A phenylalanine at the very end of the target chain is the most distinctive residue of this site, which otherwise lies mostly along two helices. The target was hydroxyacylglutathione hydrolase from Pseudomonadota, and the binder was a nanobody. All structures and binding effects here were computed, and none was checked by experiment.

Target sequence: MLSYNHSNFTVHQLPVLKDNYIYLIEAHASSALIVIDPAEAVSVRRACRELGKPLTHIFNTHHHWDHTDGNQSLKKDFGAVVIGAAHDAERIPGINLKVSEASPPLVDGLNIRVLDVAGHTRGHIAYLLDDALFCGDTLFGAGCGRLFEGTPAQMWQSLQKIAQLDGNTRIYCAHEYTLANLAFAVMVDPENSTLKERLARDSEKRQQDIPTIPSTIEIEKATNPFLRPLDAAFLSAYAAGKAVKPEALAVFTHIRQQKDHF

Starting nanobody: QVQLVESGGGMVQPGGSLRLSCAASGFTFSDYIMSWVRRAPGKGPEWVSVISPRNGPTSYADSVEGRFTISRDNAKNTLYLQMNSLKPEDTALYYCARLGGEHGGDSRSYWGQGTQVTVSS

Folding the sequences together gives this model.
């Protein structure tokens, strides 16, 4: 379990399954202990024992089983409040409280926003707590989620919303996909020296079994091929080289198609 | 059980050539992204090259592009790095690496023990 300090809370990162991350948010000014996307209950119960605190809330970004399978067991064990998107509520196991951008969850000692970030699924949301974004399967290190239920236009809108956040915002995504994503990224953005430096640094981290997550908005905008269409020079060069319309959505869509077949 | 064994390093004069090999075992070699990483004395790791699964695309660090060629023989479970026009700056310990992936296998990067390349006049 690795821990990351923020001004008003501590984030605890639990690697589970092959490549999932469960996050626990421990409030400094209240007894709130929130789990994000509990893929399993056992690791969360162990972490709660190590922290000496009972779980109070379950936050789901979307309905997929590797983000929700711990919900019912943890709700039973702790009486935890299960929170998920109002427009996805029927698919969130054990949901108690339906939230939206207009109606975010209220948790003592924490300031929480909800972002609608459809694309991977049609009901996908992200939770923003100060300078911490919990974005599930929408944005990864150097990648973005496959489009199971959404369109390229929806995902592009969702990614633009995320990219407008402050550059020092830490990105707590749900999977350790960064190395594979960077290997693809250097194929589509070969002139990007910042990207090549990231690949070397993150390769060493993963050789030592060190997480590459959290990342930041700033590094993702500089290196993530699914955010690079925001850069006019990259957009023009990619569109010309691939004979694609020189429009951000068209380039994003082409990159997503290329990654799906990589 | 993942094993990566590099060979083919040695001493060479500037302008010379070397071919590095990496024998891979303990996994389905053709399904993985493979890479070369190097570490010069007193420096952090530098990514050199990457090759996609099977026989897909390749990419290179700016410092080696046009001089180095990565390739793989999936029938022999072997990764190669052909290094031409070698410079003193290329002096390093060269590692074969299996990158972790989105599509199976564990998310760790596995490195071999490395093979030394020394370029000096």

Numbering runs sequentially along each chain, not by an antibody scheme. At the start, binder S52 in CDR2 sat against that terminal phenylalanine, F262, and I33 in CDR1 covered target A180 and A183. In CDR3, S107 and S109 hydrogen-bonded to target R206. Framework residues W47 and W111 lay on the helices, while binder R39 and D62 formed salt bridges with target E204 and K196. Each mutant was compared with the parent sequence, meaning the best design at that point.

With S109Q in CDR3, the binder likely ranked far below the parent sequence. The serine had nestled against target R206 and Q207, making a backbone-to-backbone hydrogen bond with R206. Glutamine reached target L179 and S203 but lost that bond, and binder R108 left target D209. The longer side chain probably kept the two backbones from meeting.

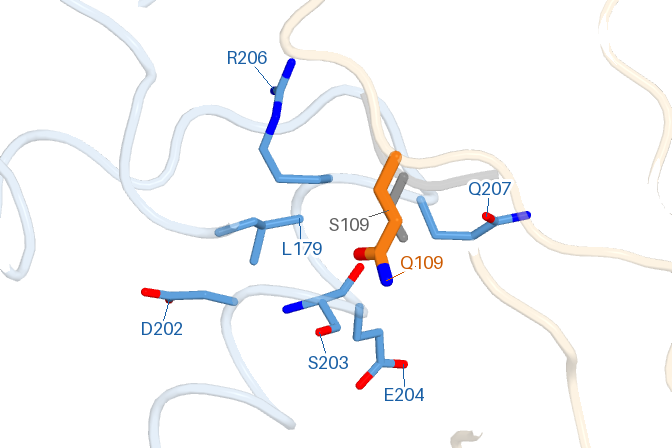
S109Q, with the old side chain in gray, the new one in orange and target residues, including L179, S203, R206 and Q207, in blue. Only one of the repeated predictions is pictured each time, with dashes for its possible hydrogen bonds; the text counts only contacts that most of the models share.

With G104Y in place, predicted binding stayed about level. This CDR3 glycine had only grazed target K18, and the tyrosine found no lasting partner, so the ring apparently had nothing to contribute. The edit was not kept.

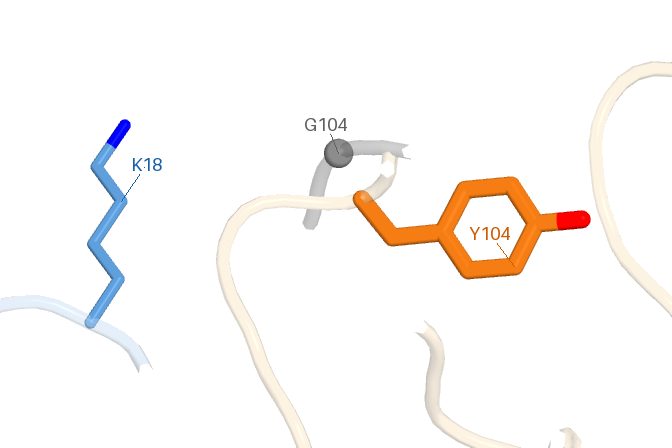
G104Y shown with target K18.

When I33L, G104D and G105A were introduced together, the prediction was much looser binding. Binder L33 added target F262 to its contacts, A105 settled against target K18, and D104 only skimmed that lysine despite its opposite charge. Meanwhile, binder G100 lost its backbone hydrogen bond to target A180, and binder E102 came off target Y177. CDR3 may have been seated less well, but this mutant could not single out the edit responsible.

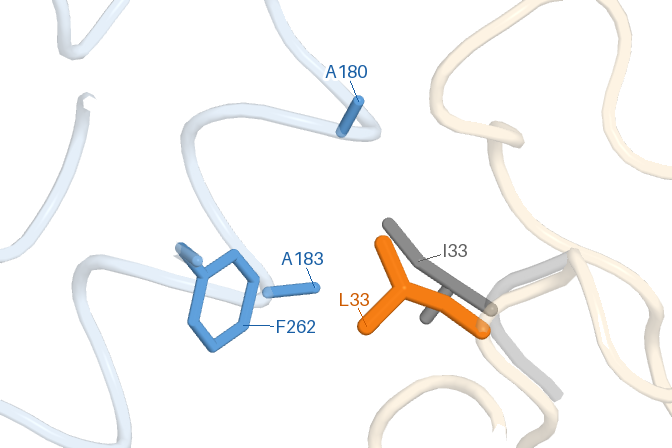
I33L beside target A180, A183 and F262.

For H103W, predicted affinity came back essentially flat. The CDR3 histidine had been at the edge of contact with target R146, and tryptophan lay properly against it. An indole is often a good partner for arginine, but here the contact brought no clear benefit, and H103 stayed.

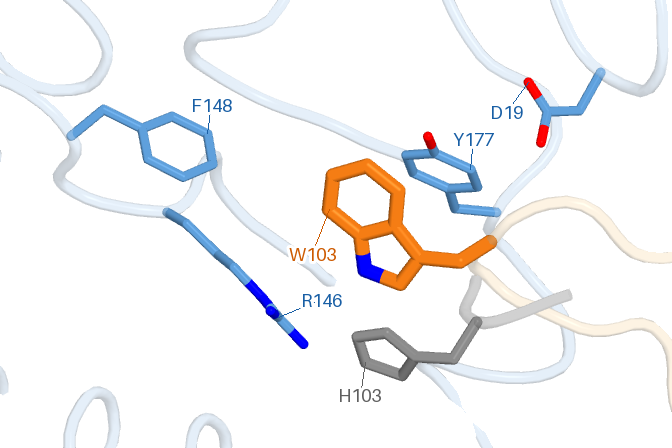
H103W with target D19, R146, F148 and Y177.

With P57F, G100N and S109T, the binder likely ranked below the parent sequence. In CDR2, F57 extended the proline's contact with target M187 to V186 and F262. In CDR3, N100 bonded to the backbone of target E176 in place of the glycine's bond to A180, and T109 lost the backbone bond to target R206. Binder S59 and S107 also gave up hydrogen bonds to target V186 and R206, although S107 gained one to target K18. The added packing seemingly did not pay for the disturbed bonds.

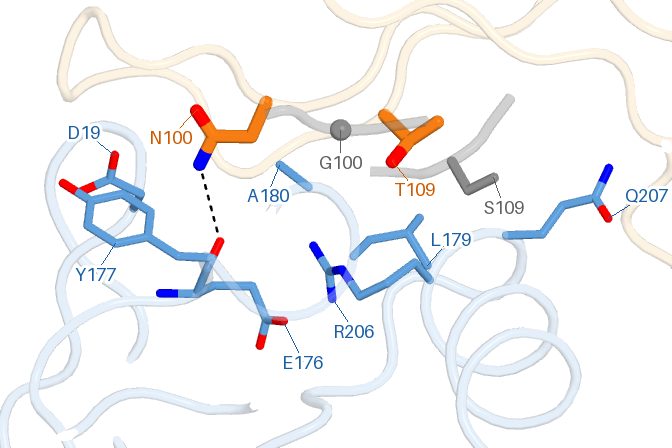
S109T and G100N among target E176, L179, A180, R206 and Q207.

With I33L alone in place, predicted binding fell. Leucine kept target A180 and A183 and added F262, so the contacts do not explain the loss. Perhaps the beta-branched isoleucine fitted better over those small alanines. The drop was smaller than in the earlier triple mutant, suggesting that the glycine edits had added to the cost there.

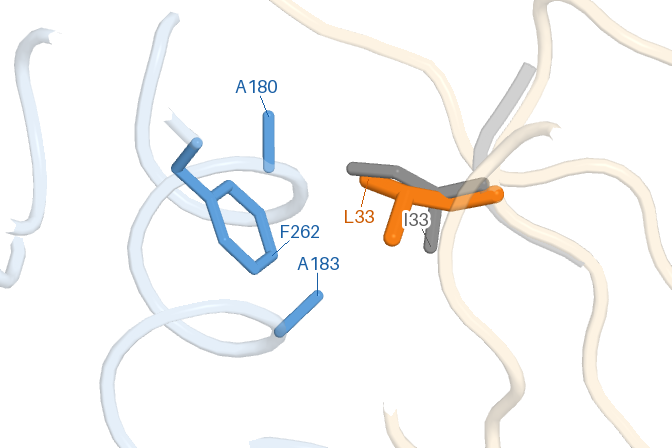
I33L with target A180, A183 and F262.

When S52L was introduced, the modelled result was tighter binding. Serine had reached only target F262, whereas leucine also met target A183 and M187, and binder S59 picked up M187 too. A small polar side chain had been facing a nonpolar patch, and leucine probably filled the space better. This mutant became the parent sequence.

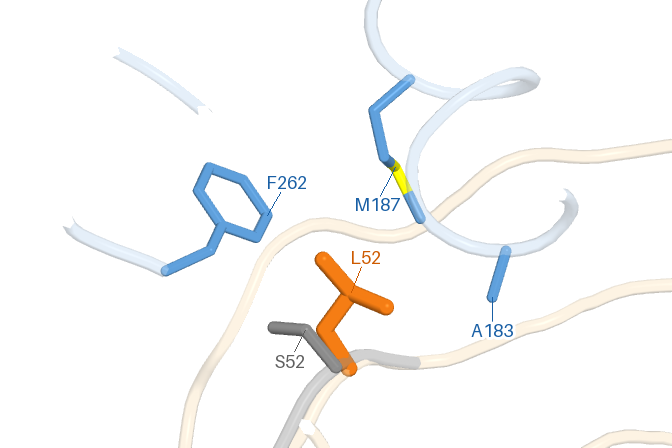
S52L beside target A183, M187 and F262.

For S109R, predicted affinity came back sharply down. The mutant could not be placed reliably on the target, so there were no new contacts to read. Arginine would put bulk and positive charge where serine had bonded to the backbone of target R206. Since neutral glutamine had also fared badly, size was a simpler explanation than charge alone.

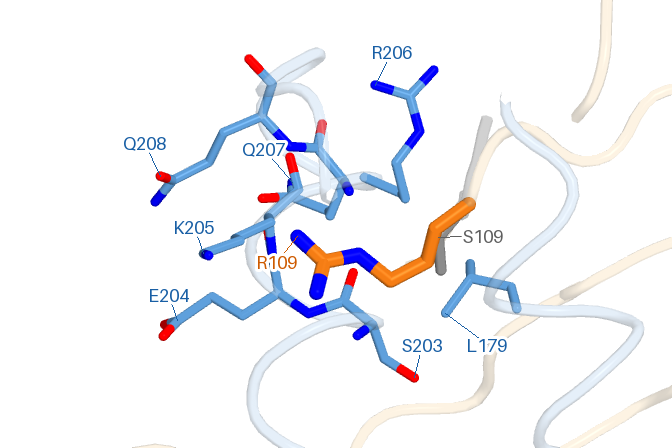
S109R laid onto the earlier design's pose, with target L179, S203, R206 and Q207.

With L99V, the binder likely ranked far below the parent sequence. In that parent, L99 at the base of CDR3 made only glancing contact with target L179, L199 and S203. The valine mutant gave no trustworthy binding arrangement, and such light contacts do not account for so large a drop. The parent kept its leucine.

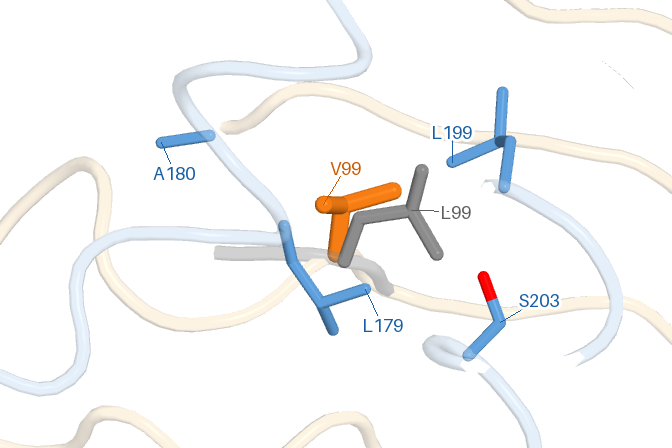
L99V overlaid on the earlier design's pose, with target L179, A180, L199 and S203.

With E102L in place, computed binding stayed roughly level. The CDR3 glutamate had only brushed target A180 and F262 in this parent, and leucine rested more fully on F262. A nonpolar side chain suits a phenyl ring, but this contact seemed to be worth little, and the edit was dropped.

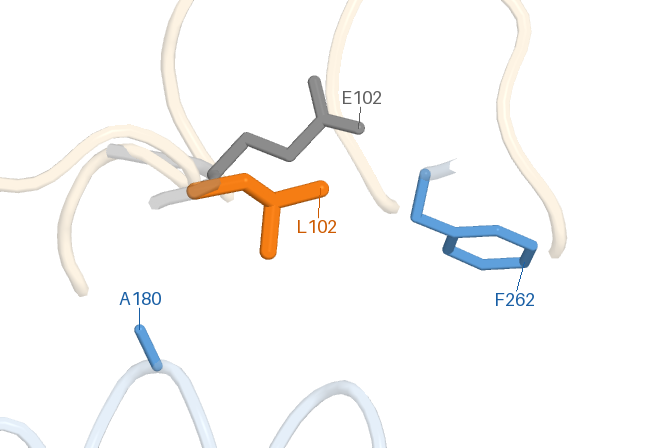
E102L with target A180 and F262.

When G105Q was introduced, the prediction was tighter binding. The contacts do not explain why: the glycine backbone had hydrogen-bonded to target D19, while glutamine held no consistent contact with the target. Replacing a glycine restricts the backbone, so CDR3 may have favored a more suitable shape, though that is conjecture. The parent sequence now carried S52L and G105Q.

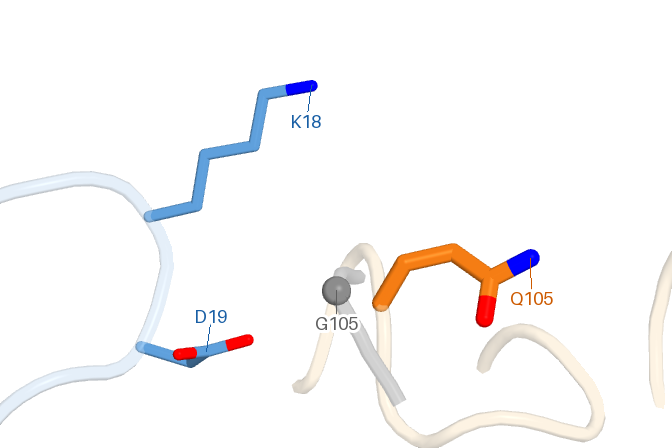
G105Q shown with target K18 and D19.

For P57K, the affinity estimate was about flat. Lysine lay against target M187 as proline had, presumably using the hydrocarbon part of its side chain. Elsewhere, binder R108 gained a salt bridge with target D209 and a hydrogen bond to the backbone of target R206. These brought no net advantage, and the parent was unchanged.

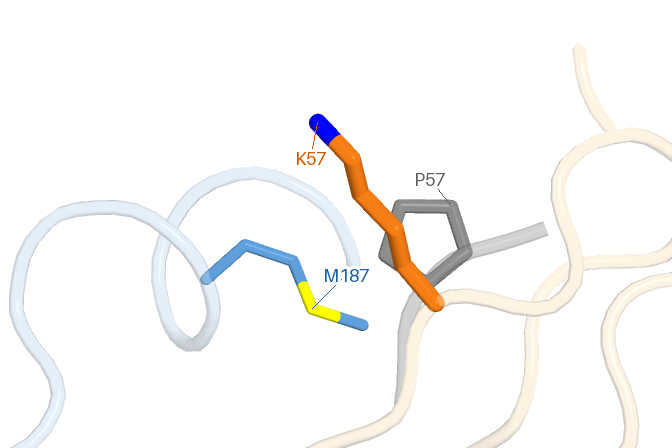
P57K beside target M187.

With L99V made again, now in the presence of Q105, the binder likely ranked alongside the parent sequence. Leucine and valine both sat against target L179. Further along CDR3, E102 met target A180, H103 hydrogen-bonded to target Y177, and the G104 backbone bonded to target K18. The edit was not adopted here, but the contrast with its earlier result suggests that its effect depended on the rest of the loop.

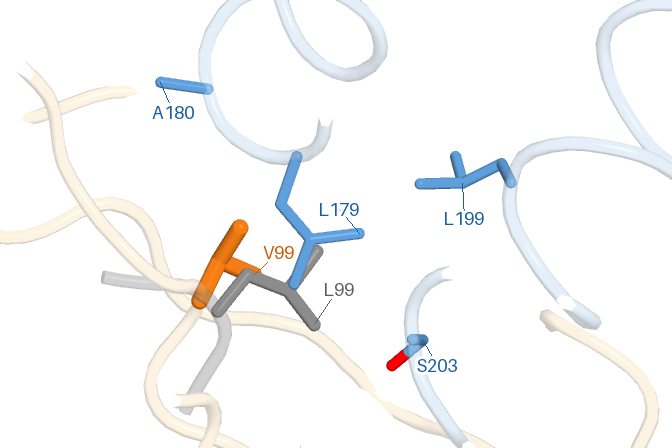
L99V among target L179, A180, L199 and S203.

With L52V, G101E and R108Y in place, predicted binding fell steeply. In the parent, binder L52 had covered target A183, M187 and F262, G101 had just reached target A180, and R108 had leaned on target D209. No dependable complex emerged for the mutant. Poorer filling of the nonpolar patch, a constrained CDR3 and the loss of a positive charge beside D209 were all plausible causes that could not be separated.

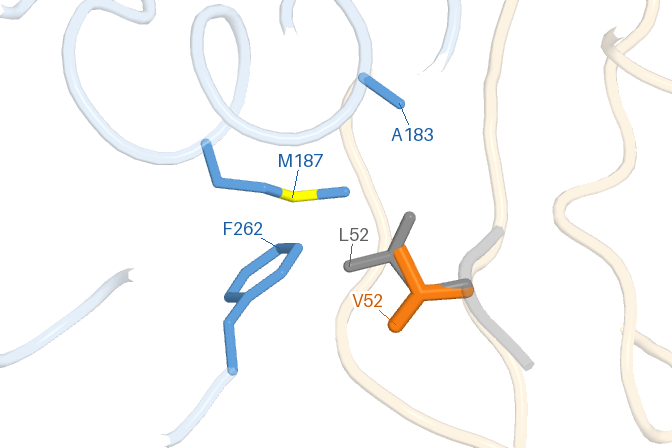
L52V placed on the earlier design's pose, with target A183, M187 and F262.

When T58Y, S59M and S109L were introduced, the expected result was much looser binding, with no convincing placement on the target. Binder T58 had hardly engaged target M187, but S59 and S109 had hydrogen-bonded to the backbones of target V186 and R206. Methionine lacks the hydroxyl that S59 used, and leucine may have crowded position 109, although the blame could not be assigned to any one edit.

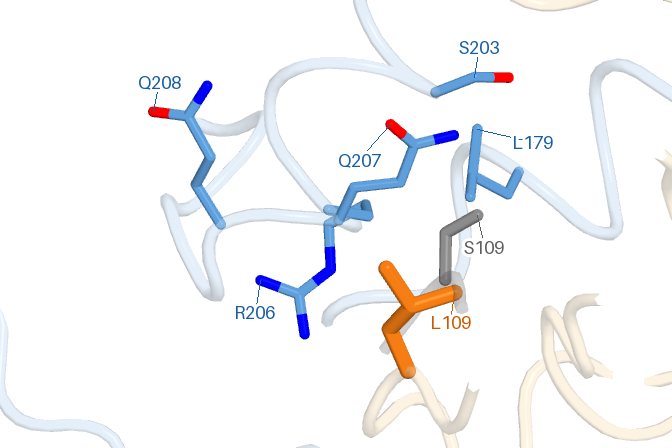
S109L with target L179, S203, R206, Q207 and Q208.

For T58V, R108G and S109D together, predicted affinity was far down, and the binder shifted on the target. V58 remained marginal to target M187, and G108 lost the arginine's contact with target D209. D109 formed a salt bridge with target R206, but the backbone bonds from binder positions 107 and 109 to that arginine disappeared, and S59 came away from target V186. New charge pairs, including binder E102 with target K259, apparently could not replace the original fit.

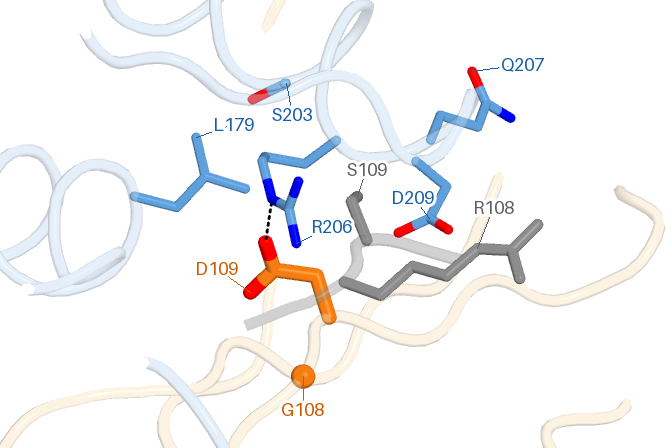
S109D and R108G with target L179, S203, R206, Q207 and D209.

With L52F, P57K and L99V, the binder likely ranked far above the parent sequence. F52 kept target A183, M187 and F262 and also reached F184. K57 added target F262 to its contact with M187, and V99 stayed on target L179. P57K and L99V had each been neutral on this parent, which points toward the aromatic ring filling the patch more completely. However, L52F was never made alone, so the edits may have worked together. All three were kept.

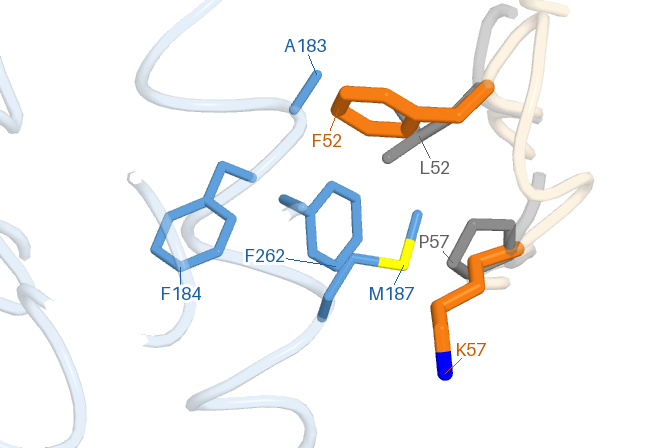
L52F and P57K beside target A183, F184, M187 and F262.

That mutant was the best design overall, with predicted binding far better than at the start. It differed from the starting nanobody by S52F, P57K, L99V and G105Q.

Final sequence: QVQLVESGGGMVQPGGSLRLSCAASGFTFSDYIMSWVRRAPGKGPEWVSVIFPRNGKTSYADSVEGRFTISRDNAKNTLYLQMNSLKPEDTALYYCARVGGEHGQDSRSYWGQGTQVTVSS

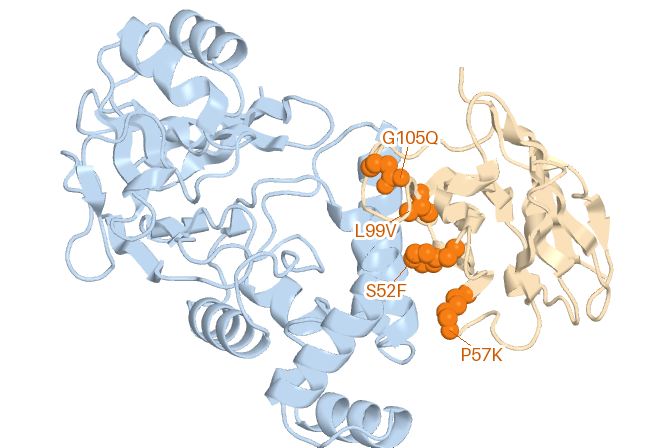
The whole final complex, with the target in pale blue, the binder in pale orange and the side chains that differ from the start as orange spheres.

For this target, the predictions favored a large nonpolar side chain at binder position 52, facing target A183, F184, M187 and F262. Leucine improved on serine, and phenylalanine did best, in company with K57 and V99. They also favored isoleucine over leucine at binder position 33 and glutamine over glycine at 105, for reasons the contacts did not reveal. Position 99 took leucine or valine against target L179, but valine was tolerated only once Q105 was present.

The favored designs kept small serines at binder positions 59, 107 and 109, with S59 bonded to the backbone of target V186 and the other two holding target R206. They also kept the framework contacts, which were never edited: W47 and W111 on the helices, and R39 and D62 paired with target E204 and K196. The clearest thing to avoid was replacing S109, since every mutant that did so was predicted to bind worse. Larger or greasier side chains at binder positions 102 to 104 offered no clear predicted gain, even when they made a new contact.